Scientist: The target is a DUF4325 domain-containing protein: MTEIKILKEAGSFAENKDIAKRIREKKIMPALEAGNPLILDFEGVDSSTQSFIHVLISELIRTNGPNVLDEISFKNCNTTVEKIIKIVVYYMQDTI

The starting nanobody, numbered sequentially along its chain, is: EVQLVESGGGLVQPGGSLRLSCAASGRTIDFNSVGWYRQAPGKGRELVAGIRSLSGSTGYADSVKGRFTISRDNAKNTLYLQMNSLRPEDTAVYYCAFSESIGGGIGVANMDYWGQGTLVTVSS

Computed backbone of the complex, before any changes:
Amino acid sequence: MTEIKILKEAGSFAENKDIAKRIREKKIMPALEAGNPLILDFEGVDSSTQSFIHVLISELIRTNGPNVLDEISFKNCNTTVEKIIKIVVYYMQDTI
Amino acid sequence: EVQLVESGGGLVQPGGSLRLSCAASGRTIDFNSVGWYRQAPGKGRELVAGIRSLSGSTGYADSVKGRFTISRDNAKNTLYLQMNSLRPEDTAVYYCAFSESIGGGIGVANMDYWGQGTLVTVSS
Repeated sequence: MTEIKILKEAGSFAENKDIAKRIREKKIMPALEAGNPLILDFEGVDSSTQSFIHVLISELIRTNGPNVLDEISFKNCNTTVEKIIKIVVYYMQDTI
Repeated sequence: EVQLVESGGGLVQPGGSLRLSCAASGRTIDFNSVGWYRQAPGKGRELVAGIRSLSGSTGYADSVKGRFTISRDNAKNTLYLQMNSLRPEDTAVYYCAFSESIGGGIGVANMDYWGQGTLVTVSS
């Protein structure tokens, strides 16, 4: 099980898209390719943006389908971050 | 103070049916991965059926597919397991559980809160 601490990577306002892309490419994708279940730990993250979350996970969903999220756990999210994740996931599933 | 209380277990003959309930208190569980798990004597806990938080998809152990149905009633904050065509190998303590995480699987390792269990015995 691989754990990524989002506070450490992106700060308490997780909004920088270049950081999101780096996390996806350097940490998330290698862990998924190795068959390791993944924890994205949002402890201490006060807020985020739809663009950050979208960059973080959209390519994964497009390439692998929404079931890739069964391999990714979003832990310790507050209600603000939780809403953003749900919105992004819903948008991706609704896209033709 | 999250609590999960299972009920509905008991003794039933092979081919019979039971409906398990899991009442949650202390928080709502309508947006969490939730499931039913069982432990036979001398064995580890195993997934029986689960509902994933993000996709809403259900997963079942192959041994129960077509016989068991998981459901939830968000208004009552309650998870159910309808067990039909019961077999002696279904004899176990049944637990409900949920994960605090968003996403992830319904496997035993992903669950953070567990009930106390309800015994189901399937015997002639």

Every structure and outcome here is computed, and none is measured.

What is your best estimate of how G103V affects binding?

Colleague: It weakens it, by this estimate. G103, in the binder's CDR3, only grazes the target's L69, I72 and S73, and valine leaves no reliable pose. Glycine may allow a backbone shape that a branched residue resists. The starting design remains the incumbent, our best so far.

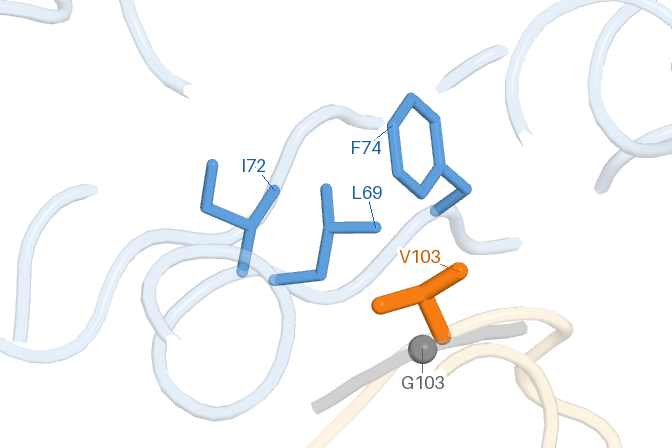
G103V beside target L69, I72 and F74, with old side chains gray, new ones orange and target residues blue. Each close-up shows one of several predicted models, with close polar atoms joined by dashes; the text follows the consensus of the predictions, so the two can differ.

Scientist: How would you rate F31S/G104V?

Colleague: Harmful, the prediction says. F31 in CDR1 rests against target K86, while G104 in CDR3 makes backbone hydrogen bonds with target L69 and I72. The mutant has no dependable placement. Losing the ring or crowding that backbone pairing could each be responsible.

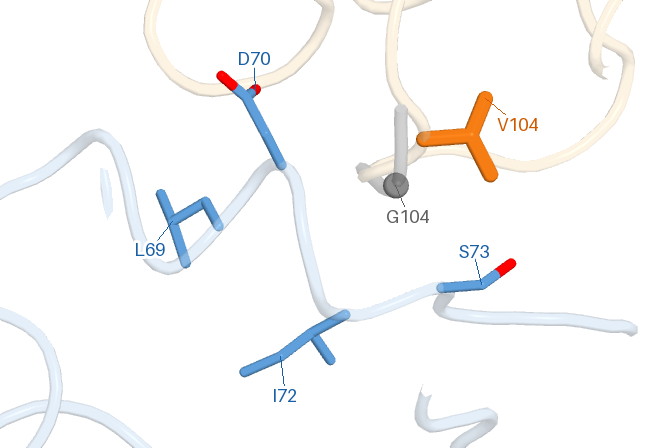
G104V with target L69, D70, I72 and S73.

Scientist: Is F31L/L54M predicted to bind more strongly than the incumbent?

Colleague: No, about equally, so it isn't kept. Leucine still meets target K86. In CDR2, methionine keeps L54's contacts with target L69 and V89 and adds a backbone hydrogen bond to Q93. Binder I102 also reaches K86. Both positions seem to tolerate these hydrophobic replacements.

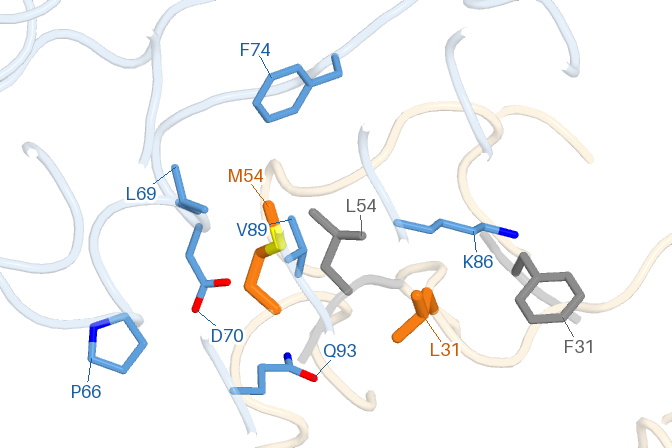
F31L/L54M with target P66, L69, D70, F74, K86, V89 and Q93.

Scientist: Hypothetically, would L54F/I102E make binding worse or better?

Colleague: Worse, as modelled. I102 in CDR3 pairs its backbone with target F74 and lies against F74 and E82. The mutant finds no convincing pose. Glutamate might repel E82, or phenylalanine might be too bulky beside target L69 and V89.

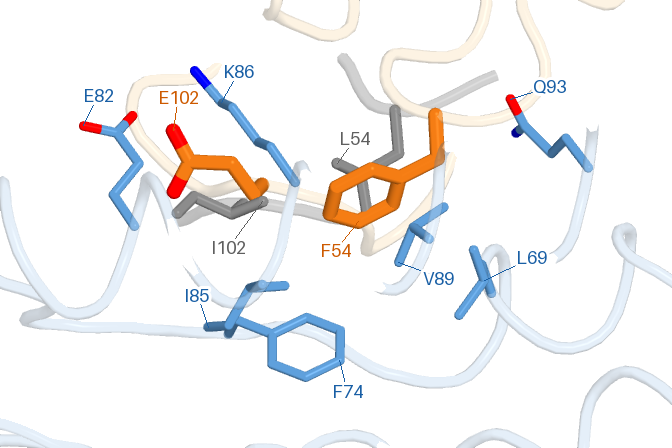
L54F/I102E with target L69, F74, E82, I85, K86, V89 and Q93.

Scientist: Would S101A/I102L strengthen, weaken or preserve binding?

Colleague: Strengthen it, by this estimate, making it the incumbent. Alanine keeps serine's contact between CDR3 and target K75. Leucine retains the backbone bond and the contacts with target F74 and E82, and adds I85 and K86. Branching farther from the backbone may fit this surface better, though alanine could also contribute.

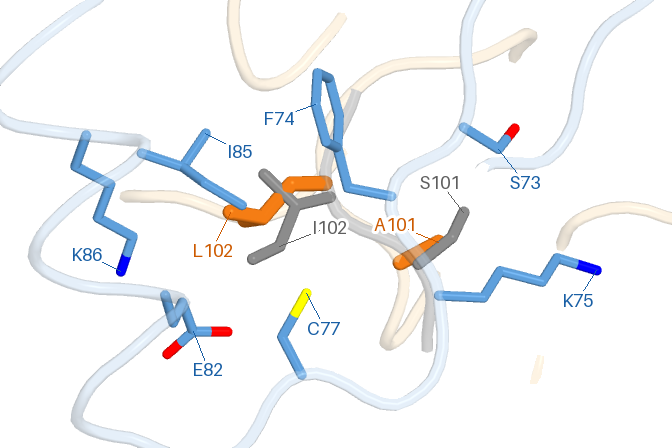
S101A/I102L with target S73, F74, K75, C77, E82, I85 and K86.

Scientist: Rate L54P/L102D for me.

Colleague: Very harmful in the prediction. The incumbent's L54 touches target L69, F74 and V89, with a backbone hydrogen bond to Q93, while L102 covers the patch around F74 and I85. With both replaced, no trustworthy pose emerges. Proline constrains the backbone, and aspartate brings negative charge near target E82; either might explain it.

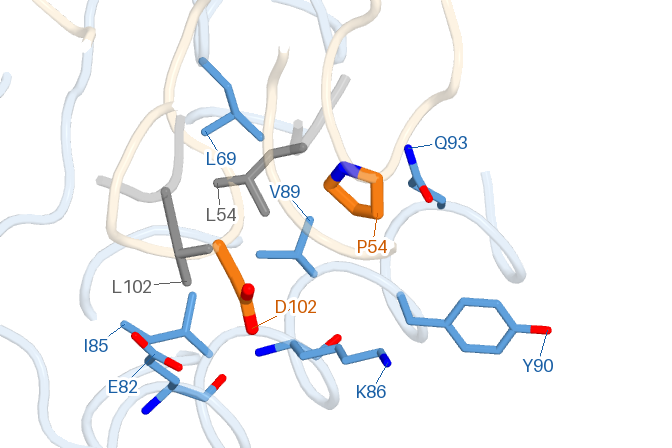
L54P/L102D with target L69, E82, I85, K86, V89, Y90 and Q93.

Scientist: Is G103P/G105E expected to be a stronger binder?

Colleague: No, far weaker. G105 in CDR3 forms a backbone hydrogen bond with target D70, and the mutant cannot be placed reliably. Proline could distort the glycine-rich stretch, while glutamate would put one acid near another.

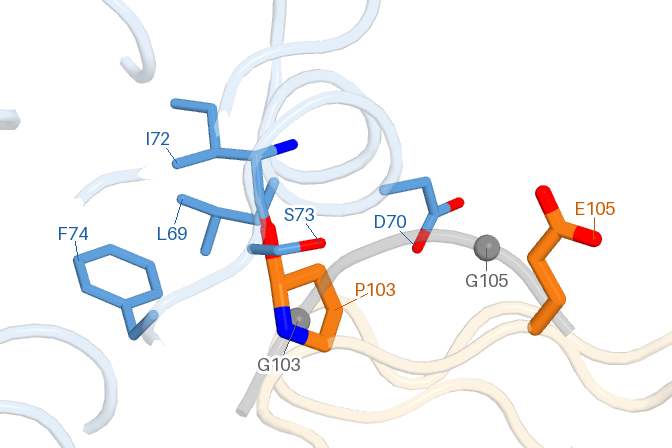
G103P/G105E with target L69, D70, I72, S73 and F74.

Scientist: Would A101L/G103N make things better or worse?

Colleague: Much worse, computationally. Small residues beside target K75 and S73 give way to larger ones, and the pose becomes uncertain. Given G103V, I suspect the lost glycine, but leucine may also crowd the site.

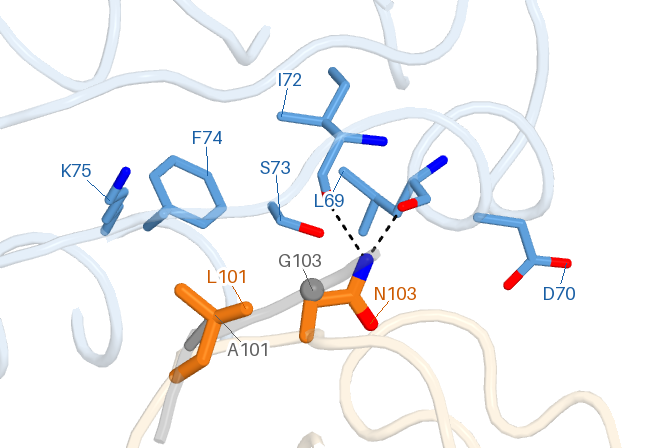
A101L/G103N with target L69, D70, I72, S73, F74 and K75.

Scientist: What is your estimate for G103K alone?

Colleague: Predicted binding weakens greatly. Glycine's light touch on target L69, I72 and S73 gives way to no credible pose. Flexible lysine and branched valine both hurt on their own, suggesting that this position needs glycine's tiny size or backbone freedom.

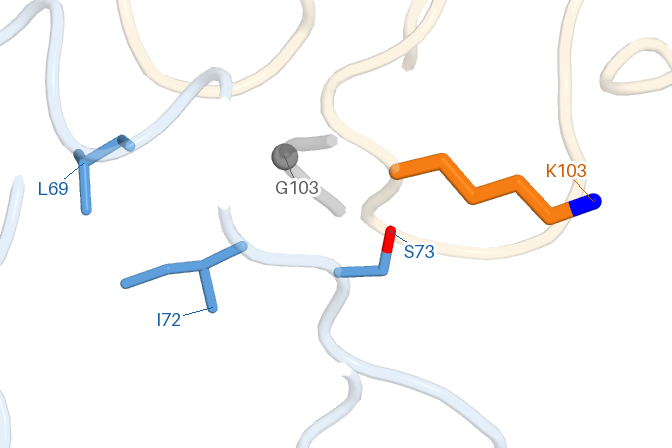
G103K with target L69, I72 and S73.

Scientist: How do you rate R52I/L102H?

Colleague: Harmful, as predicted. In CDR2, isoleucine still touches target D70 but loses arginine's salt bridge. Histidine keeps the backbone bond to target F74, touches C77 and E82 and hydrogen-bonds to E82, but gives up packing against F74, I85 and K86. Elsewhere, binder D30 gains a salt bridge to target K86, binder F31 meets I85, and binder S57 hydrogen-bonds to N67. These additions apparently don't make up for the losses.

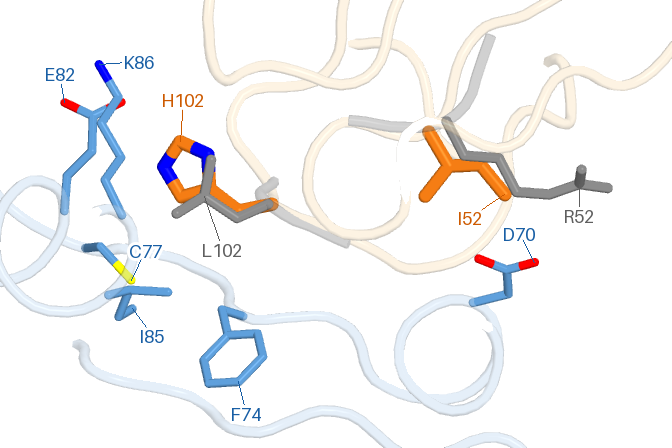
R52I/L102H with target D70, F74, C77, E82, I85 and K86.

Scientist: Does L54Q bind more strongly than the incumbent?

Colleague: No, it is predicted to be much weaker. Leucine sits against target L69, F74 and V89, whereas glutamine yields no reliable pose. Methionine, similar in length, was tolerated alongside F31L, so the likely problem is a polar amide on a hydrophobic patch.

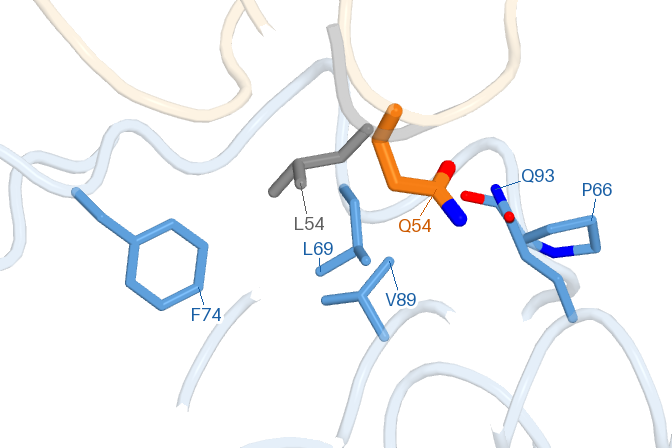
L54Q with target P66, L69, F74, V89 and Q93.

Scientist: Suppose we take G103W/G105A. Worse or better?

Colleague: Far worse, as modelled. Two glycines go, one skimming target L69 and I72 and one bonded to D70, and no dependable pose remains. Tryptophan fits the pattern at binder position 103, so this says little about alanine at 105.

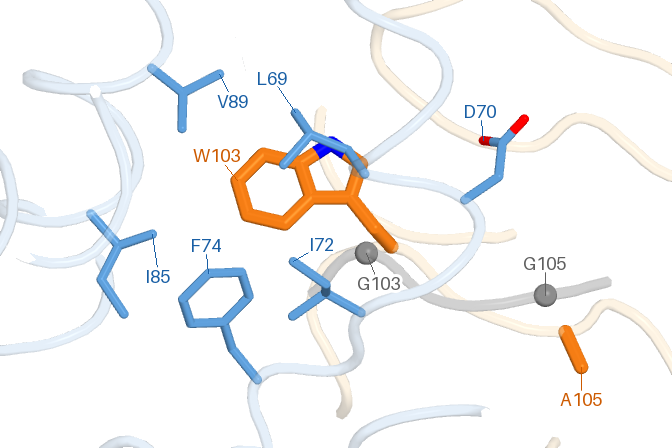
G103W/G105A with target L69, D70, I72, F74, I85 and V89.

Scientist: Does S33N strengthen, weaken or preserve binding?

Colleague: It strengthens it, by this estimate, and joins the incumbent. Neither serine nor asparagine at this CDR1 position touches the target consistently, so contacts don't explain the gain. An effect on the binder's own loops is possible.

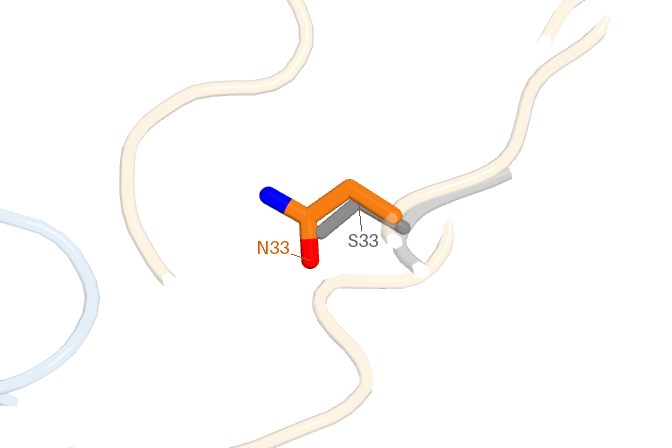
S33N, with no target residue near enough to draw.

Scientist: Your rating for R52G?

Colleague: Severely harmful, the prediction says. Glycine loses both the packing and the salt bridge with target D70. Binder S57 also loses its hydrogen bond to D70, although G105's backbone bond, absent in this incumbent, returns. Removing the side chain probably leaves D70 poorly supported.

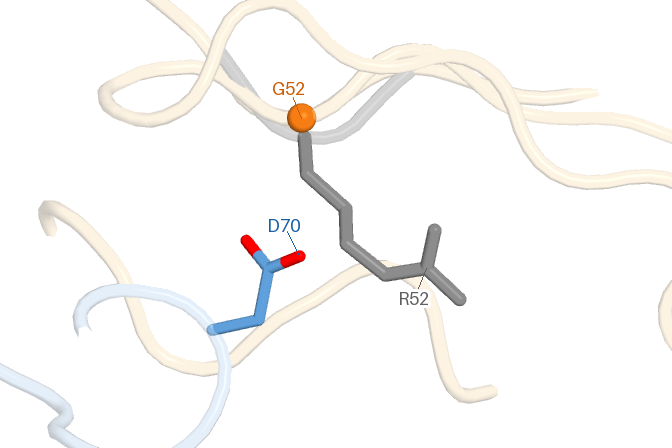
R52G with target D70.

Scientist: Is R52N/S53T a stronger binder than the incumbent?

Colleague: Yes, it is predicted to be stronger, and it takes over. Asparagine stays against target D70 without a salt bridge, and binder G105 regains its backbone bond there. CDR2 position 53 makes no lasting contact as serine or threonine. Neither mutation can claim the credit alone, but the salt bridge appears dispensable, so glycine may have suffered more from the gap it left.

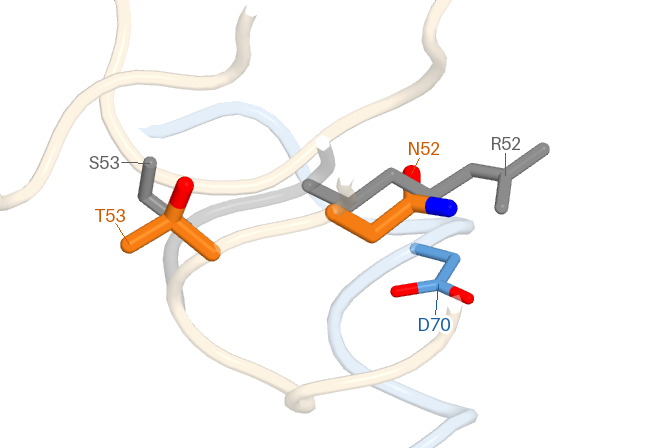
R52N/S53T with target D70.

Scientist: Would S55L/A101M make this binder worse or better?

Colleague: Much worse, as computed, so it is dropped. S55 in CDR2 touches target P66 and hydrogen-bonds to D70. Leucine keeps P66, adds L69 and a backbone bond to Q93, but loses the D70 bond. Methionine reaches target S73 as well as K75. Binder N52 trades packing on D70 for a hydrogen bond, while binder S57 and L54 lose their bonds to D70 and Q93, respectively. Disrupting the serines around D70 is a plausible cause, though methionine may share the blame.

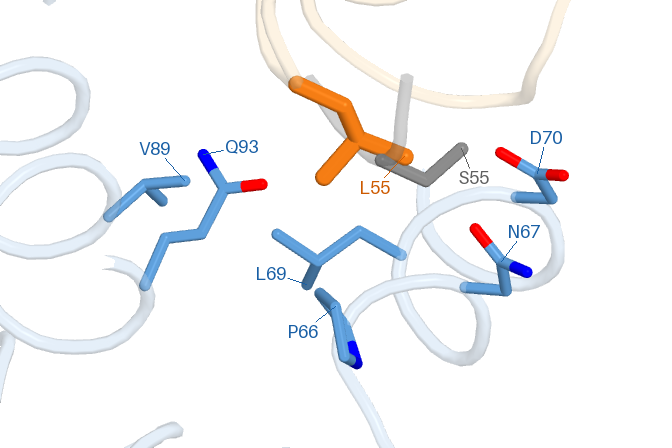
S55L with target P66, N67, L69, D70, V89 and Q93.

Scientist: Which design is best overall?

Colleague: The one carrying S33N/R52N/S53T/S101A/I102L, predicted to bind far better than the start, with a confidently modelled interface: EVQLVESGGGLVQPGGSLRLSCAASGRTIDFNNVGWYRQAPGKGRELVAGINTLSGSTGYADSVKGRFTISRDNAKNTLYLQMNSLRPEDTAVYYCAFSEALGGGIGVANMDYWGQGTLVTVSS

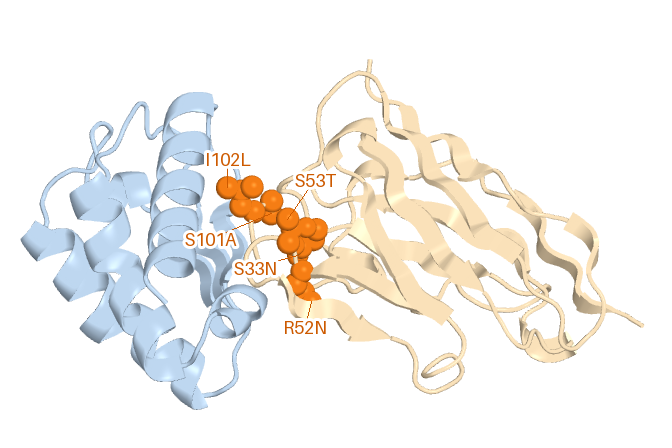
The final complex, with the target pale blue, the binder pale orange and side chains that differ from the start as orange spheres.

Scientist: What does this target want from a binder?

Colleague: The predictions favor a CDR3 whose backbone pairs with the target: binder L102 with F74, G104 with L69 and I72, and G105 with D70. Keep those glycines and G103, where the evidence is clearest despite its slight contact.

They also favor aliphatic side chains on two patches: leucine or perhaps methionine at binder 54 against target L69, F74 and V89, and leucine at 102 against F74, E82 and I85. Binder 31 suits a hydrophobic residue against target K86, and 101 a small one beside K75. Around target D70, the best design uses neutral polar residues, binder N52, S55 and S57. N33 helps without direct contact, and T53 comes along with N52.

Avoid a side chain at binder 103, glycine at 52 and glutamine at 54. Acids at 102 or 105 and bulk at 55 or 101 also look unfavorable, although those appear only in paired mutations.